# Mutating a nanobody against a late promoter transcription accessory protein

The target is the late promoter transcription accessory protein from Caudoviricetes.

Target sequence: MILKQLVEISSTLQCSLFEAASIYCEEHDLEQEAFVQILDKHVLDQIRNSAVQDRKVRKCIQEPTATLF

Starting nanobody, numbered sequentially along the chain: AVQLQASGGGFVQPGGSLRLSCAASGFPAGGGYMNWFRQAPGKEREFVSEIRLRKGTTYYADSVKGRFTISRDNSKNTVYLQMNSLRAEDTATYYCAKIFRGRGSDSPYIYWGQGTQVTVSS

Co-folded model of the target and the binder:
């Protein structure tokens, strides 16, 4: 059910799954570390793939930092 | 299609009251912040009030504290602004906005409604 909610946010706001997860966490007062702990592996992988694409689009100048996503 | 419909404006004498409504449709359920802003002719749009829809937490500009109350009815996807003790300087077009913030993000998603006119004059 979390993936369905993330997809709904993503499609309505025209944002990535990574950004949708960030919004979901704000809505539920969830730390990202706690949120990662409750996800199915497949959902987490989809969010991580979205984060990689976001970094490629933004042309990250600095070295990547460790993230939970 | 997301929509915000603001209503309830009108003419009122100083010291009077009005209640504005902002109905939302098409947005993700249970989410975001609803804000009221206002803009008088020749001036910049200014913050009036905010409510976090999930928690009910409220914030107000100093100029309206104690006179205005923001509230919500989540079953109707509607937010209200009760405006009491109105003054001439409250005359403006009032806009509602729906805001989504990401945790740790500085770039919110903002959706604006149409304005509703409030005129306070003797």
């Amino acid at each position: 059910m979390i993936l369905k909610q993330l997809v709904e946010i993503s499609s309505t706001l025209q944002c990535s799954l990574f950004e949708a997860a960030s919004i979901y966490c704000e809505e539920h007062d969830l730390e990202q570390e706690a949120f990662v702990q409750i996800l199915d592996k497949h959902v987490l992988d989809q969010i991580r793939n979205s984060a990689v694409q976001d970094r490629k689009v933004r042309k990250c100048i600095q070295e990547p930092t460790a993230t939970l996503f | 299609a997301v929509q915000l419909q603001a209503s309830g404006g009108g003419f009122v004498q100083p010291g009077g009251s009005l209640r504005l409504s902002c109905a939302a449709s098409g947005f993700p359920a249970g989410g975001g912040y609803m804000n009221w802003f206002r803009q008088a002719p020749g001036k910049e749009r200014e913050f009036v009030s905010e409510i976090r829809l999930r928690k009910g937490t409220t914030y107000y500009a100093d100029s309206v504290k104690g006179r205005f109350t923001i509230s919500r009815d989540n079953s109707k996807n509607t937010v209200y602004l009760q405006m009491n003790s109105l003054r001439a300087e409250d005359t403006a077009t009032y806009y509602c906005a729906k805001i989504f913030r990401g945790r740790g993000s500085d770039s919110p998603y903002i959706y604006w409604g149409q304005g509703t006119q409030v005129t306070v004059s003797s």

All structures and binding outcomes here are computational predictions, and none has been measured.

## R52->K and Y111->R

For R52->K with Y111->R, predicted binding holds steady, so the starting design stays. In CDR2, lysine reproduces arginine's hydrogen bond to the target's E26 backbone and its salt bridge with D29, suggesting that either positive side chain can serve here. In CDR3, R111 only grazes target L13, where tyrosine rested. The binder's Y109 picks up contact with that leucine, which may compensate.

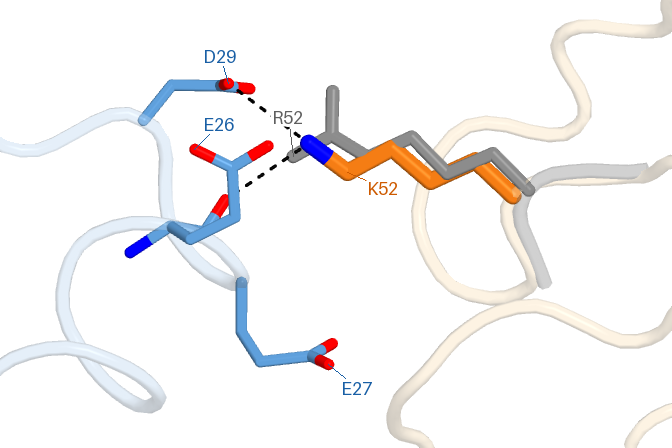
R52->K beside target E26, E27 and D29, with the old side chain in gray, the new one in orange and target residues in blue. Each close-up shows one of several predicted models, with close polar atoms joined by dashes; a bond that most other predictions lack is treated as absent in the text.

## F100->S and R103->Q

The binding outlook for F100->S with R103->Q is likely negative. The variant cannot be placed reliably, so only the old CDR3 contacts offer clues. F100 lies against target L13 and I23, while R103 forms salt bridges with target E26, D29 and E31. Serine offers little hydrophobic surface and glutamine has no charge, so either loss could matter.

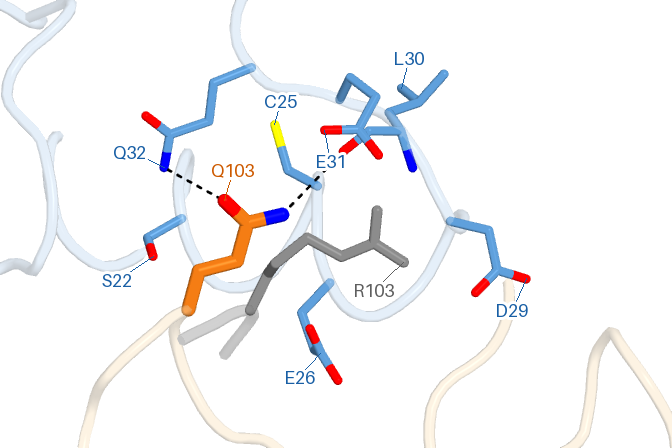
R103->Q among target S22, E26, D29 and E31.

## F100->L and R103->P

If F100->L and R103->P are made, binding is likely to be poorer. No dependable model of the complex emerges. Leucine keeps position 100 hydrophobic but gives up the ring. Proline removes the charge at 103 and restricts a stretch of backbone that hydrogen-bonds to target S22, which could distort the loop.

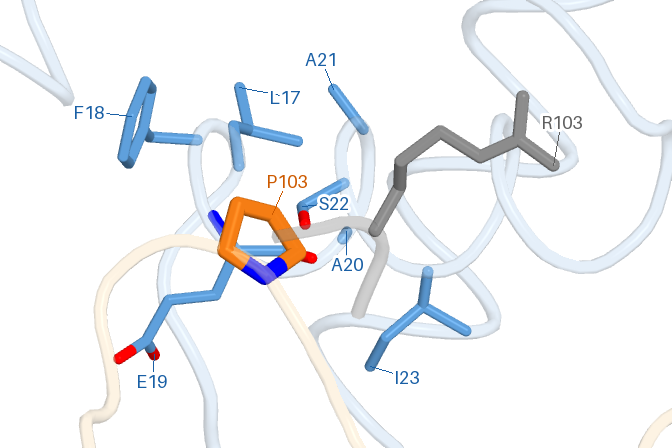
R103->P near target E19, S22 and I23, with the variant laid onto the earlier design's pose.

## K55->E and F100->M

Once K55->E and F100->M are introduced, the predicted interaction weakens, and the binding geometry becomes uncertain. K55 in CDR2 pairs with target D29, so a glutamate there would plausibly be repelled. Methionine also replaces the rigid ring against target L13 and I23 with a flexible chain. The two effects cannot be separated.

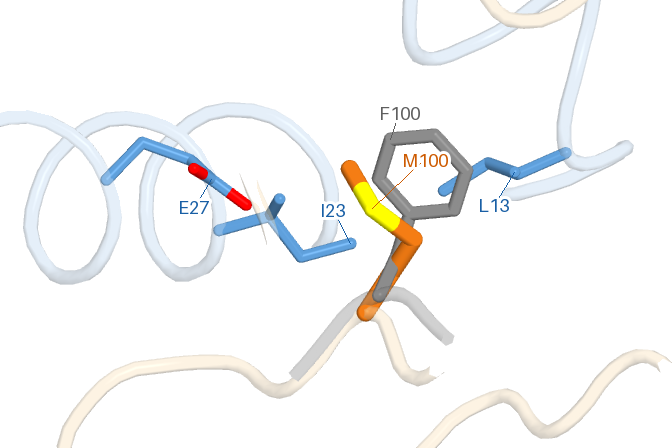
F100->M with target L13, I23 and E27.

## F27->D, Y33->R, F100->Y and G102->L

What F27->D, Y33->R, F100->Y and G102->L do together is boost predicted binding by a large margin. This becomes the best design so far.

In CDR3, L102 settles against target E19, S22 and I23, a helical surface that glycine hardly reached. In CDR1, R33 turns a hydrogen bond with target E26 into a salt bridge. Y100 keeps the ring against target L13 and I23, and D27 only skims target T12, as phenylalanine did. The binder's Y109 also shifts its packing from target I23 to E19. Added burial and charge pairing probably explain the gain, though no mutation is tested alone.

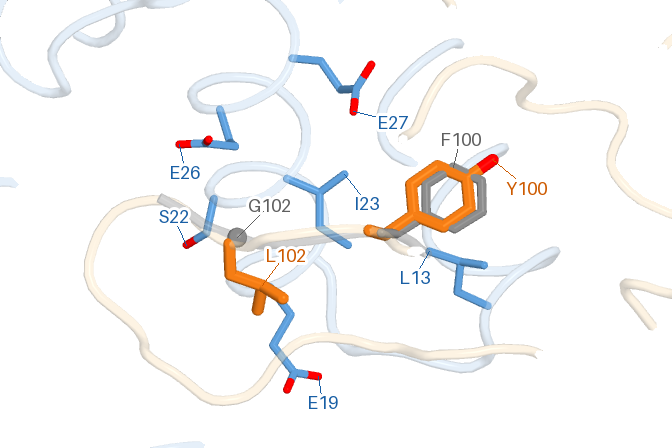
F100->Y and G102->L beside target L13, E19, S22 and I23.

## R52->E and K55->H

For R52->E with K55->H, predicted binding is far lower than for the best design so far. Both original side chains form salt bridges with target D29. Glutamate reverses one charge and histidine largely neutralizes the other, which may be why the variant finds no convincing position on this acidic surface.

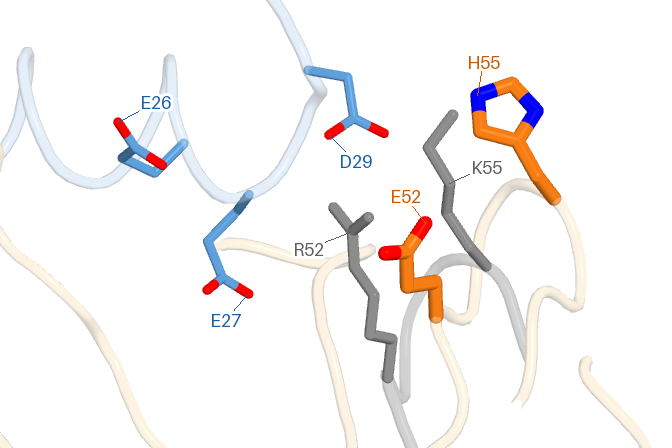
R52->E and K55->H with target E26, E27 and D29.

## K55->L and Y111->W

The binding outlook for K55->L with Y111->W is likely to be strongly negative. L55 still touches target D29 but cannot pair with its charge, while W111 rests on target L13 much as tyrosine did. Elsewhere, the binder's R103 loses its salt bridge to target D29 and its backbone-to-backbone bond with S22, and binder L102 also leaves S22. New contacts, including binder Y100 against target E27, apparently do not make up for this.

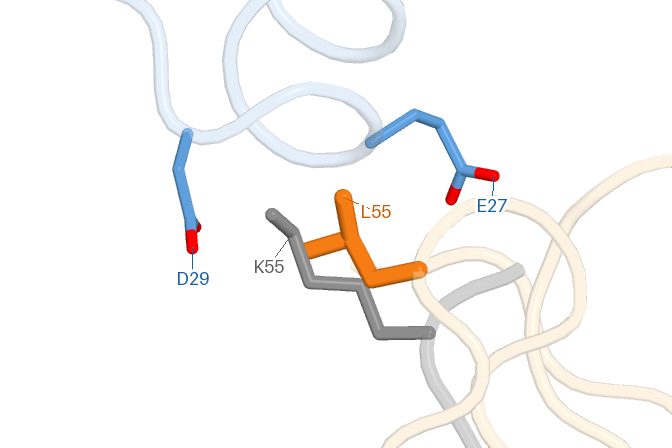
K55->L next to target E27 and D29.

## P28->L and G31->L

If P28->L and G31->L are made, binding is likely to be better, and both CDR1 mutations are carried forward. Proline contacts target E8 and T12, whereas L28 also reaches the hydrophobic I9 and L13 on that helix. L31 lies against target E27, which glycine only brushed. Glutamate has a nonpolar stretch below its charged tip, so both leucines plausibly help by burying more surface. The gain comes even though binder R103 loses its salt bridge to target D29.

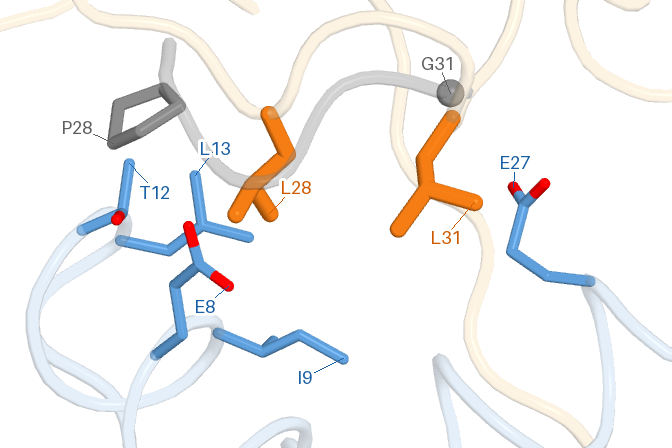
P28->L and G31->L with target E8, I9, T12, L13 and E27, with the old binder laid onto the new pose.

## R52->S, K55->H, R101->V and Y109->L

Once R52->S, K55->H, R101->V and Y109->L are introduced, the modelled interaction weakens sharply. Neither S52 nor H55 keeps a stable contact, so CDR2 loses its salt bridges to target D29, although binder R103 regains its own. V101 still meets target E26, and L109 keeps target C15 but lets go of E19. The CDR2 losses look like the main cost, in line with the earlier charge changes there.

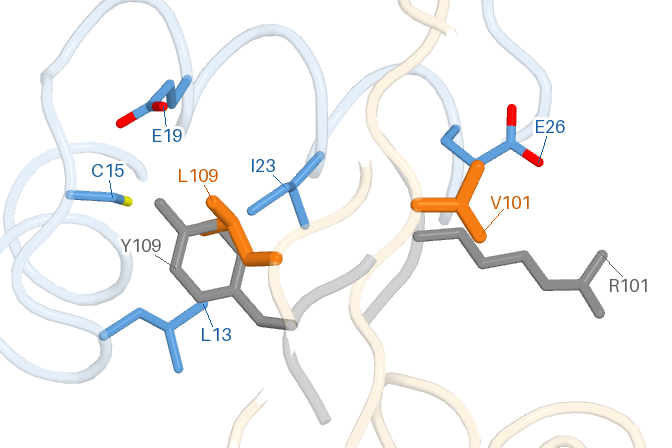
Y109->L and R101->V with target C15, E19, I23 and E26.

## Y100->L and R103->I

What Y100->L and R103->I do, basically, is greatly reduce expected binding. There is no trustworthy bound structure to inspect. Isoleucine cannot replace arginine's salt bridges to target E26 and E31, and leucine may cover target L13 and I23 less well than an aromatic ring does.

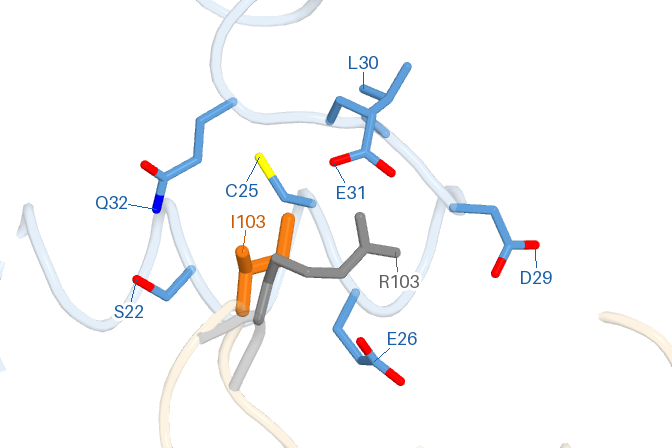
R103->I near target S22, E26, D29 and E31, with the variant laid onto the earlier design's pose.

## R52->K, L102->G, R103->P and G104->S

For R52->K, L102->G, R103->P and G104->S together, computed binding is much lower. G102 gives up leucine's close fit on the target helix. P103 touches target E26 but has none of arginine's salt bridges or hydrogen bonds, and S104 adds only glancing contact with target S22 and Q32. K52 makes no lasting contact this time, so lysine's ability to stand in for arginine may depend on the surrounding interface.

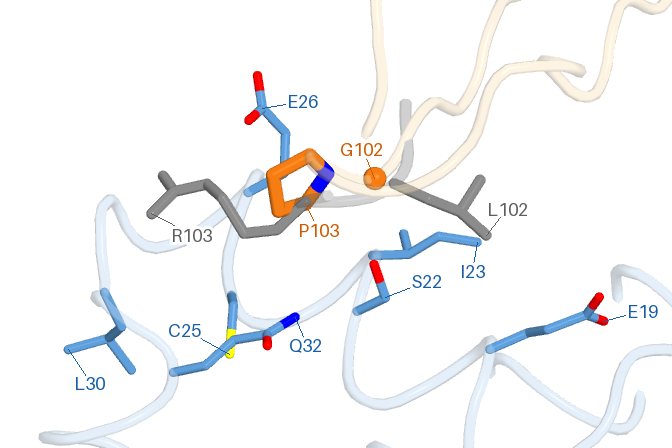
R103->P and L102->G with target E19, S22, I23 and E26.

## L31->H and R101->Y

The predicted binding outlook for L31->H with R101->Y is strongly negative. Beforehand, L31 lies against target E27 and R101 against target E26. Rings may fit these spots poorly, and tyrosine removes a positive charge beside an acidic patch. Without a reliable model of the bound variant, though, the cause stays open.

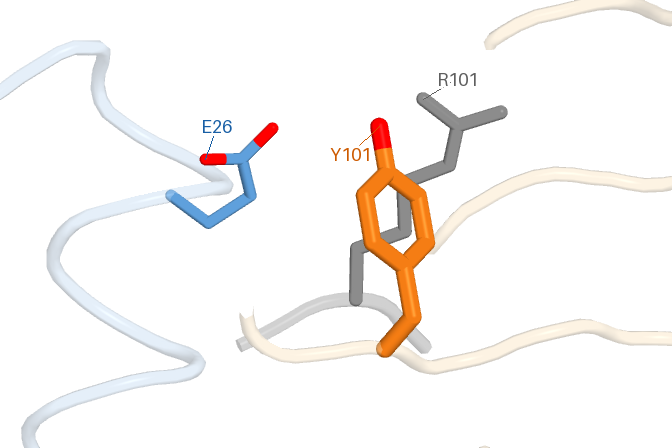
R101->Y beside target E26, with the variant laid onto the earlier design's pose.

## R54->E, Y100->P, R103->S and Y109->P

If R54->E, Y100->P, R103->S and Y109->P are made, binding is likely to be far poorer. The variant has no well-defined placement. R54 normally hydrogen-bonds to the target's E27 backbone and leans on H28, so glutamate would bring negative charge to an already acidic area. Serine drops the charge at 103, and the prolines remove aromatic surface and may bend CDR3 out of shape.

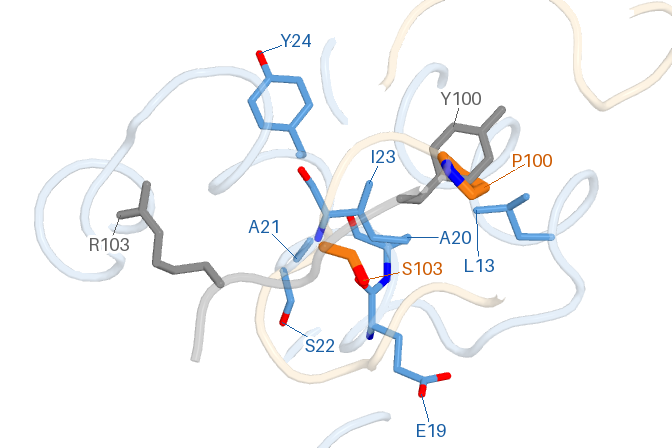
R103->S and Y100->P near target L13, E19, S22 and I23, with the variant laid onto the earlier design's pose.

## G32->Y and R54->H

Once G32->Y and R54->H are introduced, the predicted interaction weakens greatly. The binder's G32 backbone hydrogen-bonds to target E27, a close approach that may leave no room for tyrosine. Histidine may also be too short to reach the target's E27 backbone as R54 does. Both ideas are tentative, since the new complex cannot be modelled with confidence.

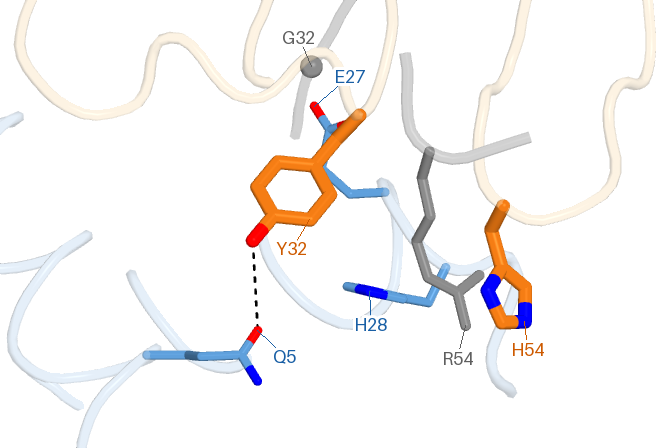
G32->Y and R54->H with target Q5, E27 and H28.

## Y100->L and L102->G

What Y100->L and L102->G do is cut predicted binding severely. L100 retains target I23 but no longer reaches L13, and G102 makes only faint contact with the helix. Binder R101 also comes off target E26, and binder Y109 off target C15. Binder D27 gains a hydrogen bond to target T12 but sits near the like-charged E8. Since all the binder's positive residues remain, charge alone seems insufficient without CDR3 packing.

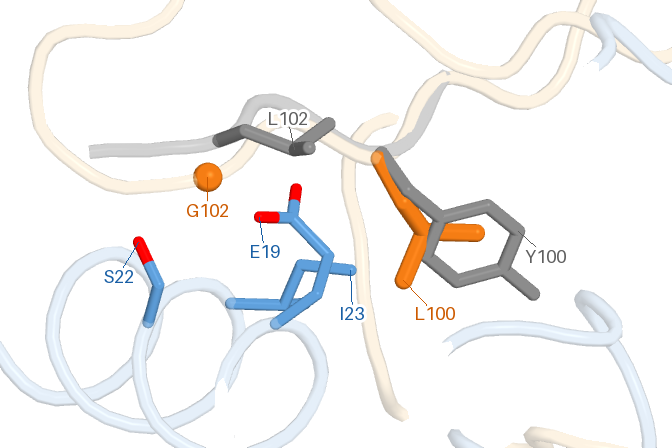
L102->G and Y100->L with target E19, S22 and I23, with the old binder laid onto the new pose.

## L102->G and R103->A

For L102->G with R103->A, expected binding is far lower. A103 still hydrogen-bonds to target S22 through its backbone, but the salt bridges to target E26 and E31 disappear, along with leucine's packing at 102. This suggests that backbone bonding cannot carry the loop when both side chains are trimmed away.

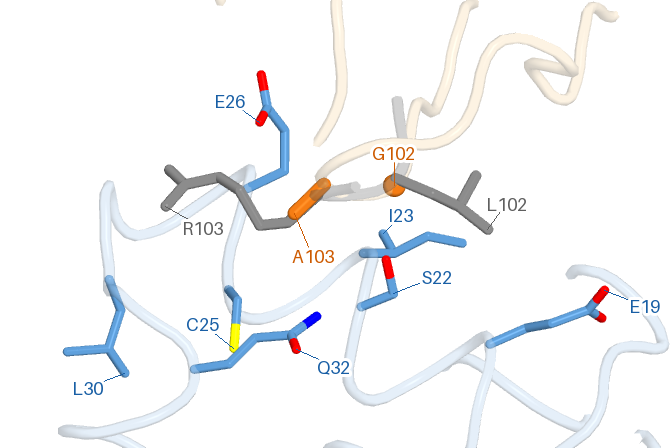
R103->A and L102->G with target E19, S22, I23, E26 and L30.

## Y109->I and I110->T

The binding outlook for Y109->I with I110->T is likely positive, making this the best design so far. The contacts of these CDR3 residues do not explain why. I109 loses tyrosine's hydrogen bond to target E19 and only brushes C15 and I23, while position 110 has no persistent target contact before or after. That hydrogen bond, at least, appears dispensable.

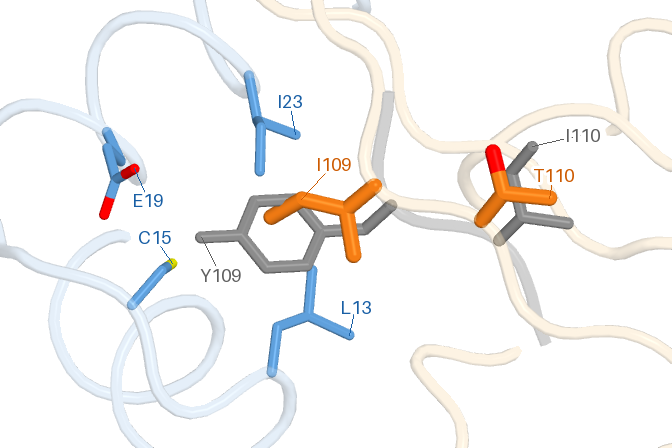
Y109->I and I110->T with target L13, C15, E19 and I23.

## L28->Y and R52->E

If L28->Y and R52->E are made, binding is likely to be poorer, so neither is kept. Y28 gains a hydrogen bond to target Q5 but loses contact with L13. E52 no longer holds target E26 or D29, and binder R33 loses its salt bridge to E26 as well. Repulsion from the acidic patch is a plausible cause, though the tyrosine may contribute.

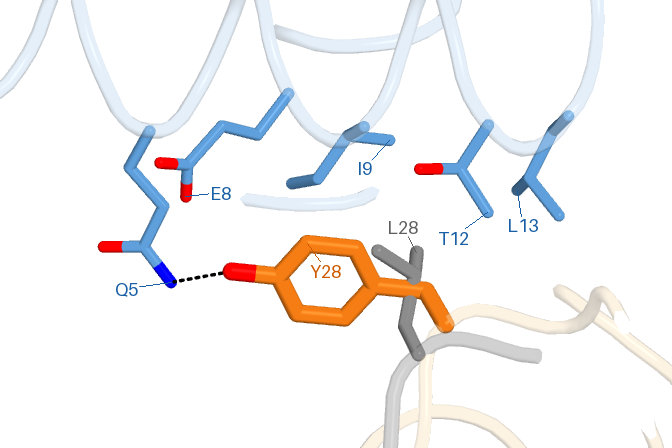
L28->Y with target Q5, E8, I9, T12 and L13.

## The final design and what this target wants

The best design overall carries F27->D, P28->L, G31->L, Y33->R, F100->Y, G102->L, Y109->I and I110->T. Its interface is modelled with confidence, and it is predicted to bind far better than the starting nanobody.

Final sequence: AVQLQASGGGFVQPGGSLRLSCAASGDLAGLGRMNWFRQAPGKEREFVSEIRLRKGTTYYADSVKGRFTISRDNSKNTVYLQMNSLRAEDTATYYCAKIYRLRGSDSPITYWGQGTQVTVSS

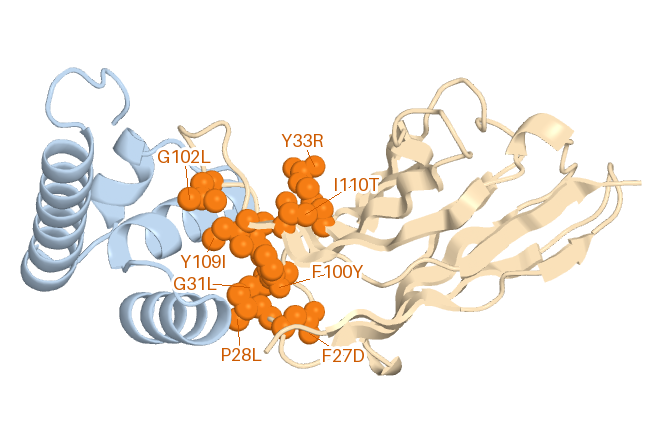
The whole final complex, with the target in pale blue, the binder in pale orange and side chains that differ from the start as orange spheres.

The predictions favor long, positively charged side chains around the target's acidic E26, D29 and E31. On the binder, R33 pairs with E26, R52 and K55 pair with D29, and R103 spans the patch while its backbone holds target S22. Binder R54 and the small G32 add hydrogen bonds to target E27, and binder R101 rests on E26.

They also favor substantial nonpolar surface against the target's helices. That means leucine at binder position 28 for target I9 and L13, at 31 for target E27, and at 102 for target E19, S22 and I23. An aromatic ring at 100 bridges target L13 and I23. Binder positions 109 and 111 appear more forgiving.

The predictions argue against acidic or neutral residues at binder positions 52, 54 and 55, replacing R103, removing the ring at 100, shrinking L102 to glycine, and adding bulk at 32 or rings at 31 and 101. Every variant changes several residues at once, so these preferences are inferences from combinations rather than isolated effects.